A binder for this site had to fit a mostly helical surface where nonpolar side chains lie among lysines, arginines and a few acids. Covering the greasy atoms risks burying a charge without a partner. The target was valine--tRNA ligase from Oceanospirillales, possibly a single domain of it, and the binder was a nanobody, numbered sequentially along its chain. All structures and binding effects here came from computation, not measurement.

Target: MEEKCGLVTKLKDKERKTLSSRKQLIAMEVDIRMTDLKDKEQEVARLHEEVERLEDEIHRISNKLNNEGFVSRVPAAMIEKEQKKRAICQKKQARLKEQLQAIEA

Starting nanobody: QVQLQESGGGLVQAGGSLTLSCAVSGLGFSLDYEGWFRQAPGKEREFVAAIGEDDGETYYTDSVKGRFTISRDNAKNTVFLQMNSLKPEDTAVYYCAALDDYPNGKSGDGFFTDYWGQGTQVTVSS

This is the structural model for those sequences.
């Protein structure tokens, strides 16, 4: 039934027959709009969770790269891998923050 | 606390093989890397090999590439170092090392220097 169905819009214009029918149509429109709001809120919450997870990962990698025990004792290839991992996380986080700005604007 | 128990050291002739094991135990840990360092008398500990917890990627110091293989058995929390084509310059005390992401309930600041075993002696004779 539904949220993506142009049928709901057409029903609004053509279903002005009785007071009881109008109440039912208005209730259906409210339900559809509340579902859309919940879907948007769930997506925003999911994006915020992922941004926070990426922030934690970036912080953990940065701590590792600032640790003398790690940097002075391991091969350059391990340091480069951690630097690449951090860069990937930073790019993903920036993209998600842009998505959040577009949704919340 | 993370606990590390090495085993498998010994005396072997040049060209021989040896397998070191490291049992890792402890409550509430998540490791980034597990690996091996070695220390010859009068020298600083040097990196030998490591394996990444998340991706299983392996790293080796140049002098052991192609001769040593690090692997992990996740079911037993055990890391192995297979040492082939051993040379007298491989003679050292071998230490297992690990990094805990959250040592003592905090985000991990230490790496390899926080968790060491007691070491196992490997002696390669001519």
């Amino acid at each position: 039934m539904e949220e993506k169905c142009g049928l709901v819009t057409k029903l609004k214009d053509k279903e002005r027959k009785t007071l009881s029918s109008r109440k039912q149509l208005i209730a259906m429109e409210v339900d559809i709009r509340m579902t859309d709001l919940k879907d948007k809120e769930q997506e925003v919450a999911r994006l915020h969770e992922e941004v926070e997870r990426l922030e934690d990962e970036i912080h953990r990698i940065s701590n590792k790269l600032n640790n003398e025990g790690f940097v002075s004792r391991v091969p350059a290839a391990m340091i480069e891998k951690e630097q690449k991992k951090r860069a990937i996380c930073q790019k993903k986080q920036a993209r998600l923050k842009e998505q959040l700005q577009a949704i919340e604007a | 606390q993370v606990q590390l128990q090495e085993s498998g050291g010994g005396l072997v002739q040049a060209g021989g093989s040896l397998t070191l094991s490291c049992a890792v135990s402890g409550l509430g840990f998540s490791l980034d890397y597990e690996g091996w360092f070695r220390q010859a008398p009068g020298k600083e500990r040097e990196f030998v090999a490591a394996i990444g917890e998340d991706d299983g990627e392996t790293y080796y110091t140049d002098s052991v590439k192609g001769r040593f293989t690090i692997s992990r058995d996740n079911a037993k929390n055990t890391v192995f170092l297979q040492m082939n084509s051993l040379k007298p310059e491989d003679t050292a005390v071998y230490y297992c090392a690990a990094l805990d992401d959250y040592p003592n309930g905090k985000s991990g600041d230490g790496f390899f220097t926080d968790y060491w075993g007691q070491g196992t002696q490997v002696t390669v004779s001519s």

The model suggested that the first candidate, D32G/Y59L, left affinity far below the starting design's. In the binder, D32 of CDR1 had formed a salt bridge with target K64, and Y59 of CDR2 had rested on target A77 and M78. No reliable pose emerged, so neither loss could be singled out.

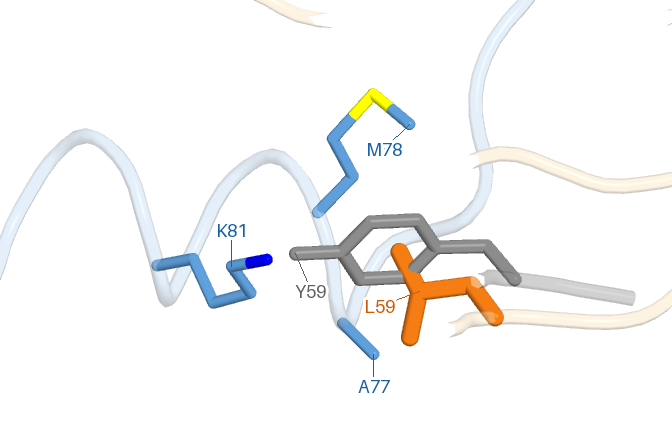
Y59L beside target A77, M78 and K81, with the old side chain gray, the new one orange and target residues blue. These views use one predicted model apiece and draw its polar contacts as dashes; the text follows the consensus of the predictions, so the two can differ.

With G52D/F111S/D114W, predicted affinity rose. The pose shifted, and two previously idle binder positions engaged: D52 in CDR2 paired with target K81 and K85, despite lying near the acidic E82, while W114 in CDR3 covered target G69, R73 and V74 and hydrogen-bonded to the G69 backbone. These gains apparently outweighed the loss of binder F111 from target F70 and V74. This became the working design.

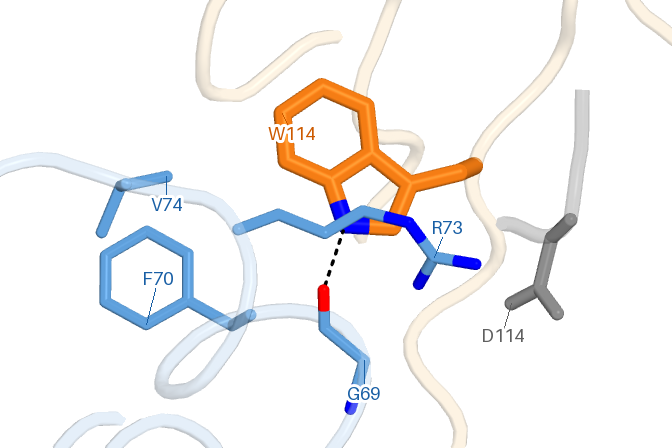
D114W with target G69, F70, R73 and V74.

Following D32N/Y33L/Y59H/F112S, the binder was predicted to hold less tightly than the working design. Its N32 traded salt bridges to target R60 and K64 for a hydrogen bond to K64. In CDR1, L33 still touched target F70 and M78 but lacked the tyrosine's hydrogen bond to E82, and binder H59 lost target A77. New hydrogen bonds from S112 in CDR3 evidently did not compensate.

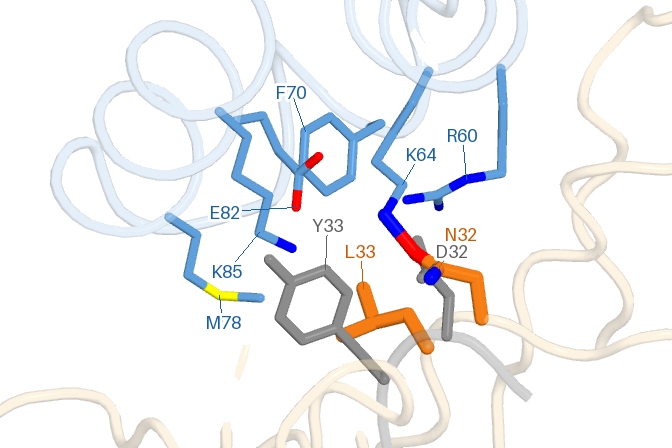
Y33L and D32N with target R60, K64, F70, M78, E82 and K85.

For D55R/Y59D, expected binding was much weaker, and no pose could be trusted. Binder D55 in CDR2 had paired with target K81, which an arginine would probably repel, while D59 would bring a charge to the nonpolar target A77 and M78.

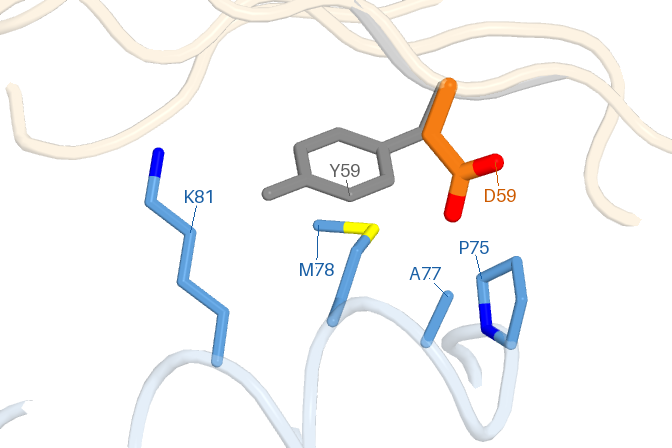
Y59D, overlaid on the earlier pose, with target P75, A77, M78 and K81.

Y33W/Y59S was predicted to bind less strongly. Binder W33 kept the tyrosine's contacts and added target K81, whereas the small S59 lost target A77. That made position 59 the likelier culprit, although the mutations were not separated.

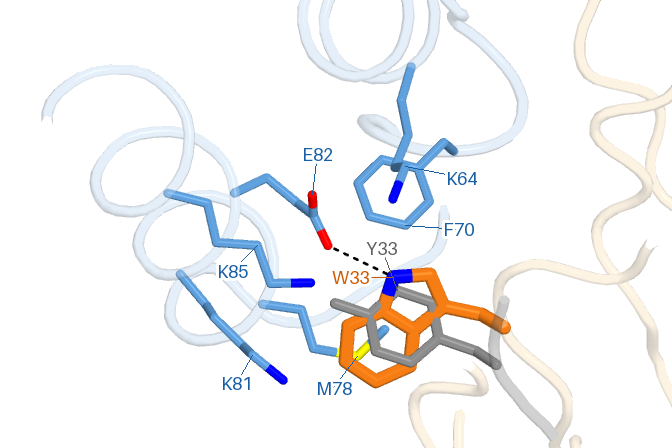
Y33W with target K64, F70, M78, K81, E82 and K85.

D52S/F112S left computed binding essentially unmoved, so the working design stayed. Binder S52 gave up both salt bridges, and S112 only grazed the target where phenylalanine had lain along R60, N63 and K64. Binder D54 picked up target K81, suggesting that neighboring acids could cover for one another.

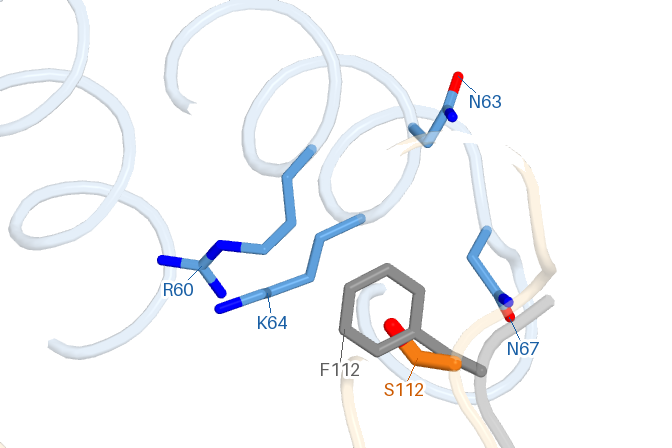
F112S with target R60, N63, K64 and N67.

The model suggested that A50L/Y59L lowered affinity sharply. Both CDR2 leucines touched target M78, but L59 exchanged target A77 for P75, and the binder's framework F47 lost M78. Crowding around the methionine was a plausible cause: added hydrophobic bulk still has to fit.

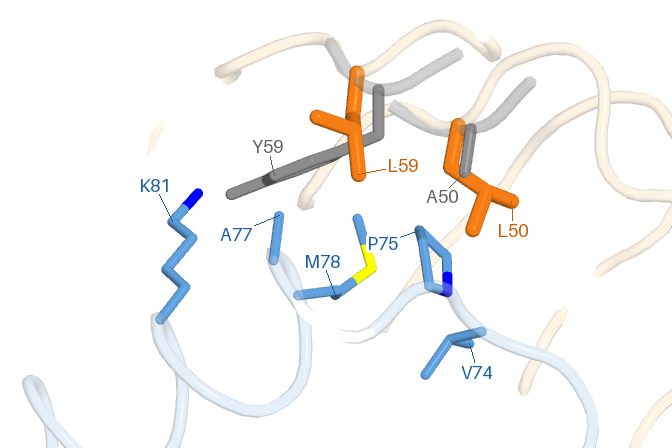
Y59L and A50L with target V74, P75, A77, M78 and K81.

Under D32K/Y33D/A50D/D54I, predicted affinity fell steeply, with no dependable pose. The mutations removed binder acids that had paired with target R60, K64 and K85, and put charges where binder Y33 and A50 had met target M78. Either change could have been costly.

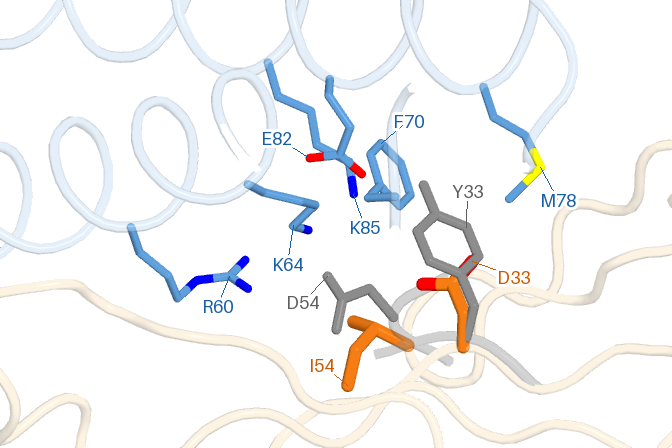
Y33D and D54I, overlaid on the earlier pose, with target R60, K64, F70, M78, E82 and K85.

Following Y33I/D52V/S107K, the binder was expected to hold about as tightly as the working design, which was retained. Binder I33 preserved contact with target F70 and M78, V52 lost its salt bridges, and K107 in CDR3 found no partner. The hydrogen bond to target E82 disappeared too, so it seemed dispensable here.

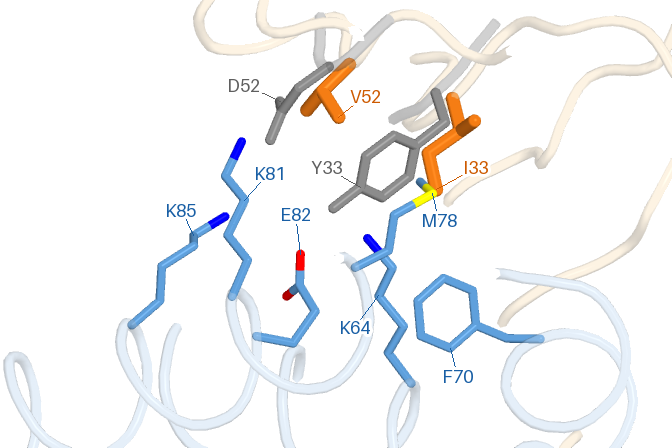
Y33I and D52V with target K64, F70, M78, K81, E82 and K85.

For S30I/L99D/P103K/G110W, expected binding was stronger. In a shifted pose, CDR3 gripped a further stretch of helix. Binder W110 spread across target D56, H59, R60 and N63, hydrogen-bonding to D56 and N63, where glycine had made only glancing contact. Binder K103 paired with target D56, and D99 swapped the leucine's contact with target F70 for a salt bridge to K64, while I30 in CDR1 made no lasting contact. The broad indole and matched charges probably shared the credit, and all four mutations entered the working design.

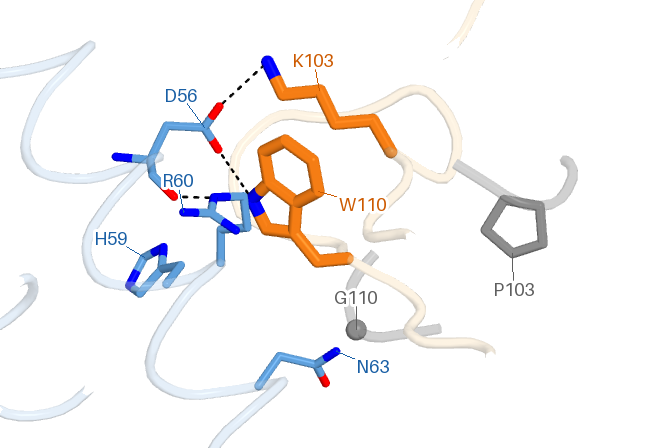
G110W and P103K with target D56, H59, R60 and N63.

E34N/E53V was predicted to bind more strongly still, and was carried forward. Neither position, in CDR1 and CDR2 respectively, touched the target steadily before or after. The pose moved, bringing binder I30 against target R60 and binder D52 away from the like charge of target E82. The effect seemed indirect, and the contacts did not fully explain it.

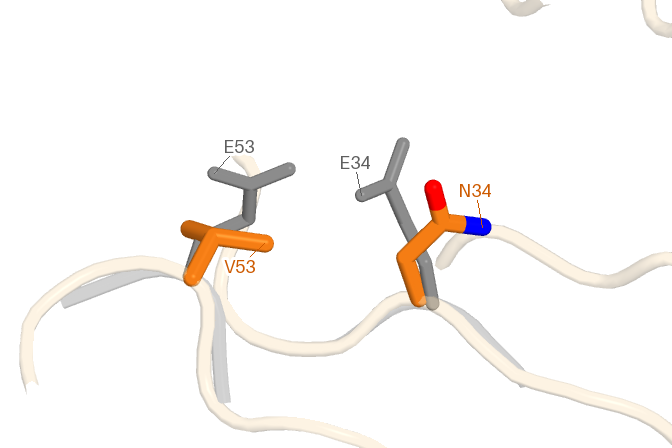
E53V and E34N, with no target residue near enough to be drawn.

D101P/Y102T/S111T/F112T pushed computed binding far down. Binder P101 could not keep the aspartate's salt bridges to target R60 and K64, and T112 lost the phenylalanine's hold on target K64, N67 and F70. Positions 102 and 111 had offered little contact. Binder F112 had been expendable earlier, but may have mattered more in the newer pose.

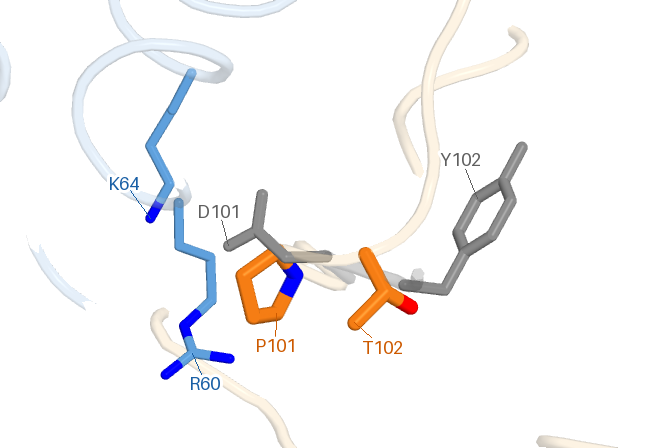
D101P and Y102T with target R60 and K64.

The model suggested that Y33K/Y59M/D101Q/F112Q left affinity much lower. Binder K33 paired with target E82, but lost F70 and sat near the positive K64 and K85. Binder M59 lacked the hydrogen bond that tyrosine had by then formed with target K81, Q101 gave up its salt bridges, and Q112 disengaged. One new ion pair apparently could not offset all this.

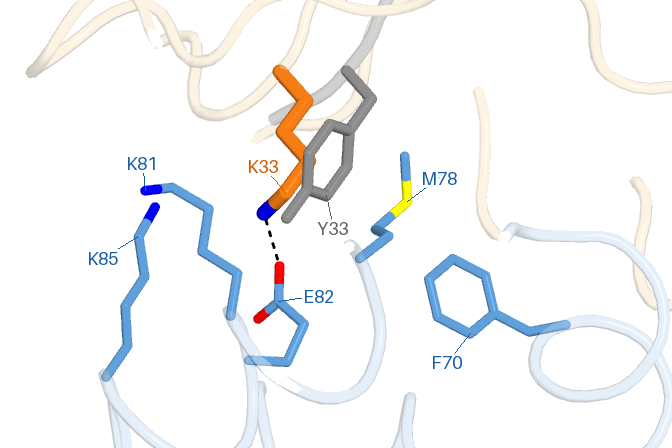
Y33K with target F70, M78, K81, E82 and K85.

With D52Q/Y59M/D101Y/K103Y, predicted affinity dropped heavily. The binder lost salt bridges from position 52 to target K81 and K85, from 101 to R60 and K64, and from 103 to D56. Binder W110 also lost its hydrogen bonds to target D56. Although M59 still covered target A77 and M78, neutral side chains seemed poor substitutes for this charge network.

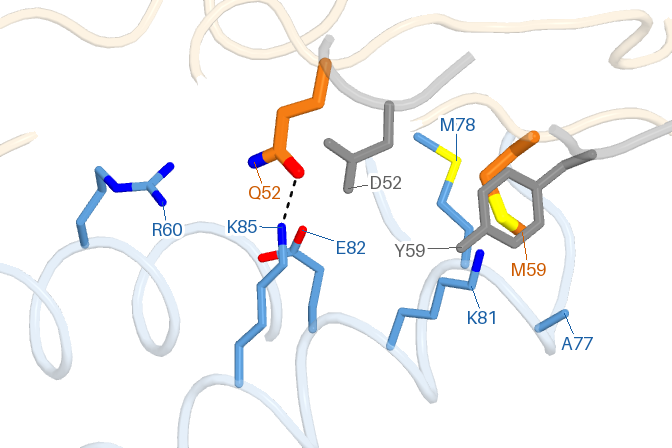
Y59M and D52Q with target R60, A77, M78, K81, E82 and K85.

Following Y33P/A50Y/D99I/F112W, the binder was predicted to hold far less tightly. Its P33 abandoned target F70, M78 and E82, and Y50 added bulk beside target M78. Binder I99 touched target F70 but lost K64, while the unchanged D32 lost both salt bridges. Binder W112 gained hydrogen bonds, but any benefit was masked.

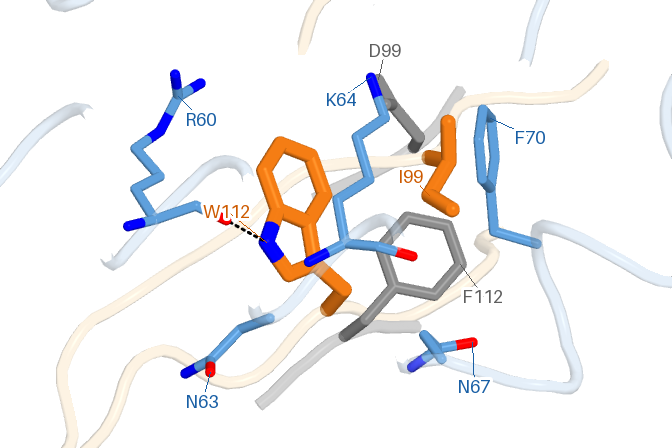
F112W and D99I, with the old binder overlaid on the new pose, beside target R60, N63, K64, N67 and F70.

For I30L/Y33N/A50N/E57L, expected binding was weaker. Binder L30 lost target R60, and L57 in CDR2 lost the glutamate's salt bridge to target K81. Both new asparagines touched target M78, probably a poor match for polar amides, and N33 no longer reached target F70 or E82.

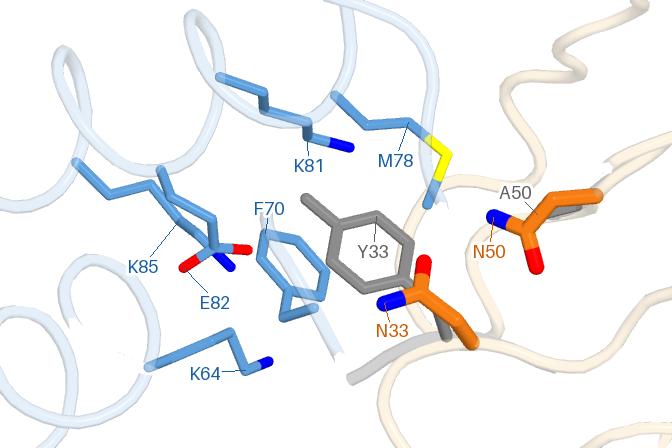
Y33N and A50N with target K64, F70, M78, K81, E82 and K85.

The best design therefore combined G52D/F111S/D114W, S30I/L99D/P103K/G110W and E34N/E53V. It was predicted to bind far better than the starting nanobody, with a confidently modelled interface.

Final nanobody: QVQLQESGGGLVQAGGSLTLSCAVSGLGFILDYNGWFRQAPGKEREFVAAIDVDDGETYYTDSVKGRFTISRDNAKNTVFLQMNSLKPEDTAVYYCAADDDYKNGKSGDWSFTWYWGQGTQVTVSS

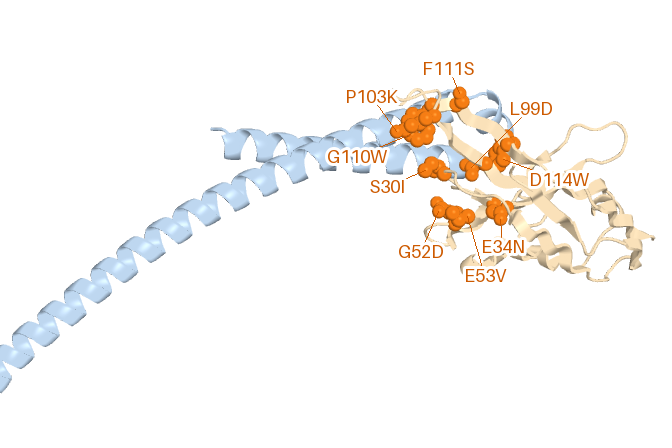
The final complex, with the target pale blue, the binder pale orange and side chains that differ from the start as orange spheres.

Overall, the predictions favored a fitted nonpolar center. Around target F70, A77 and M78, that meant binder F47, a small A50, tyrosine or possibly isoleucine at 33, and Y59. Every candidate replacing Y59 fared worse, though always alongside other mutations. In CDR3, the favored design placed W110 on the target helix from D56 to N63, F112 by target K64, N67 and F70, and W114 by target G69, F70 and V74. Framework F37 and W116 met target R73.

Around that center, the predictions favored complementary charges: binder acids at 32, 99 and 101 for target R60 and K64, acids at 52, 55 and 57 for the target K81 and K85 patch, and lysine at 103 for target D56. The acid at 52 appeared replaceable, at least in an earlier pose. The changes to avoid were stripping several salt bridges at once, facing the target's basic residues with positive charges, and putting extra bulk at 50 or charged and small polar groups against target M78.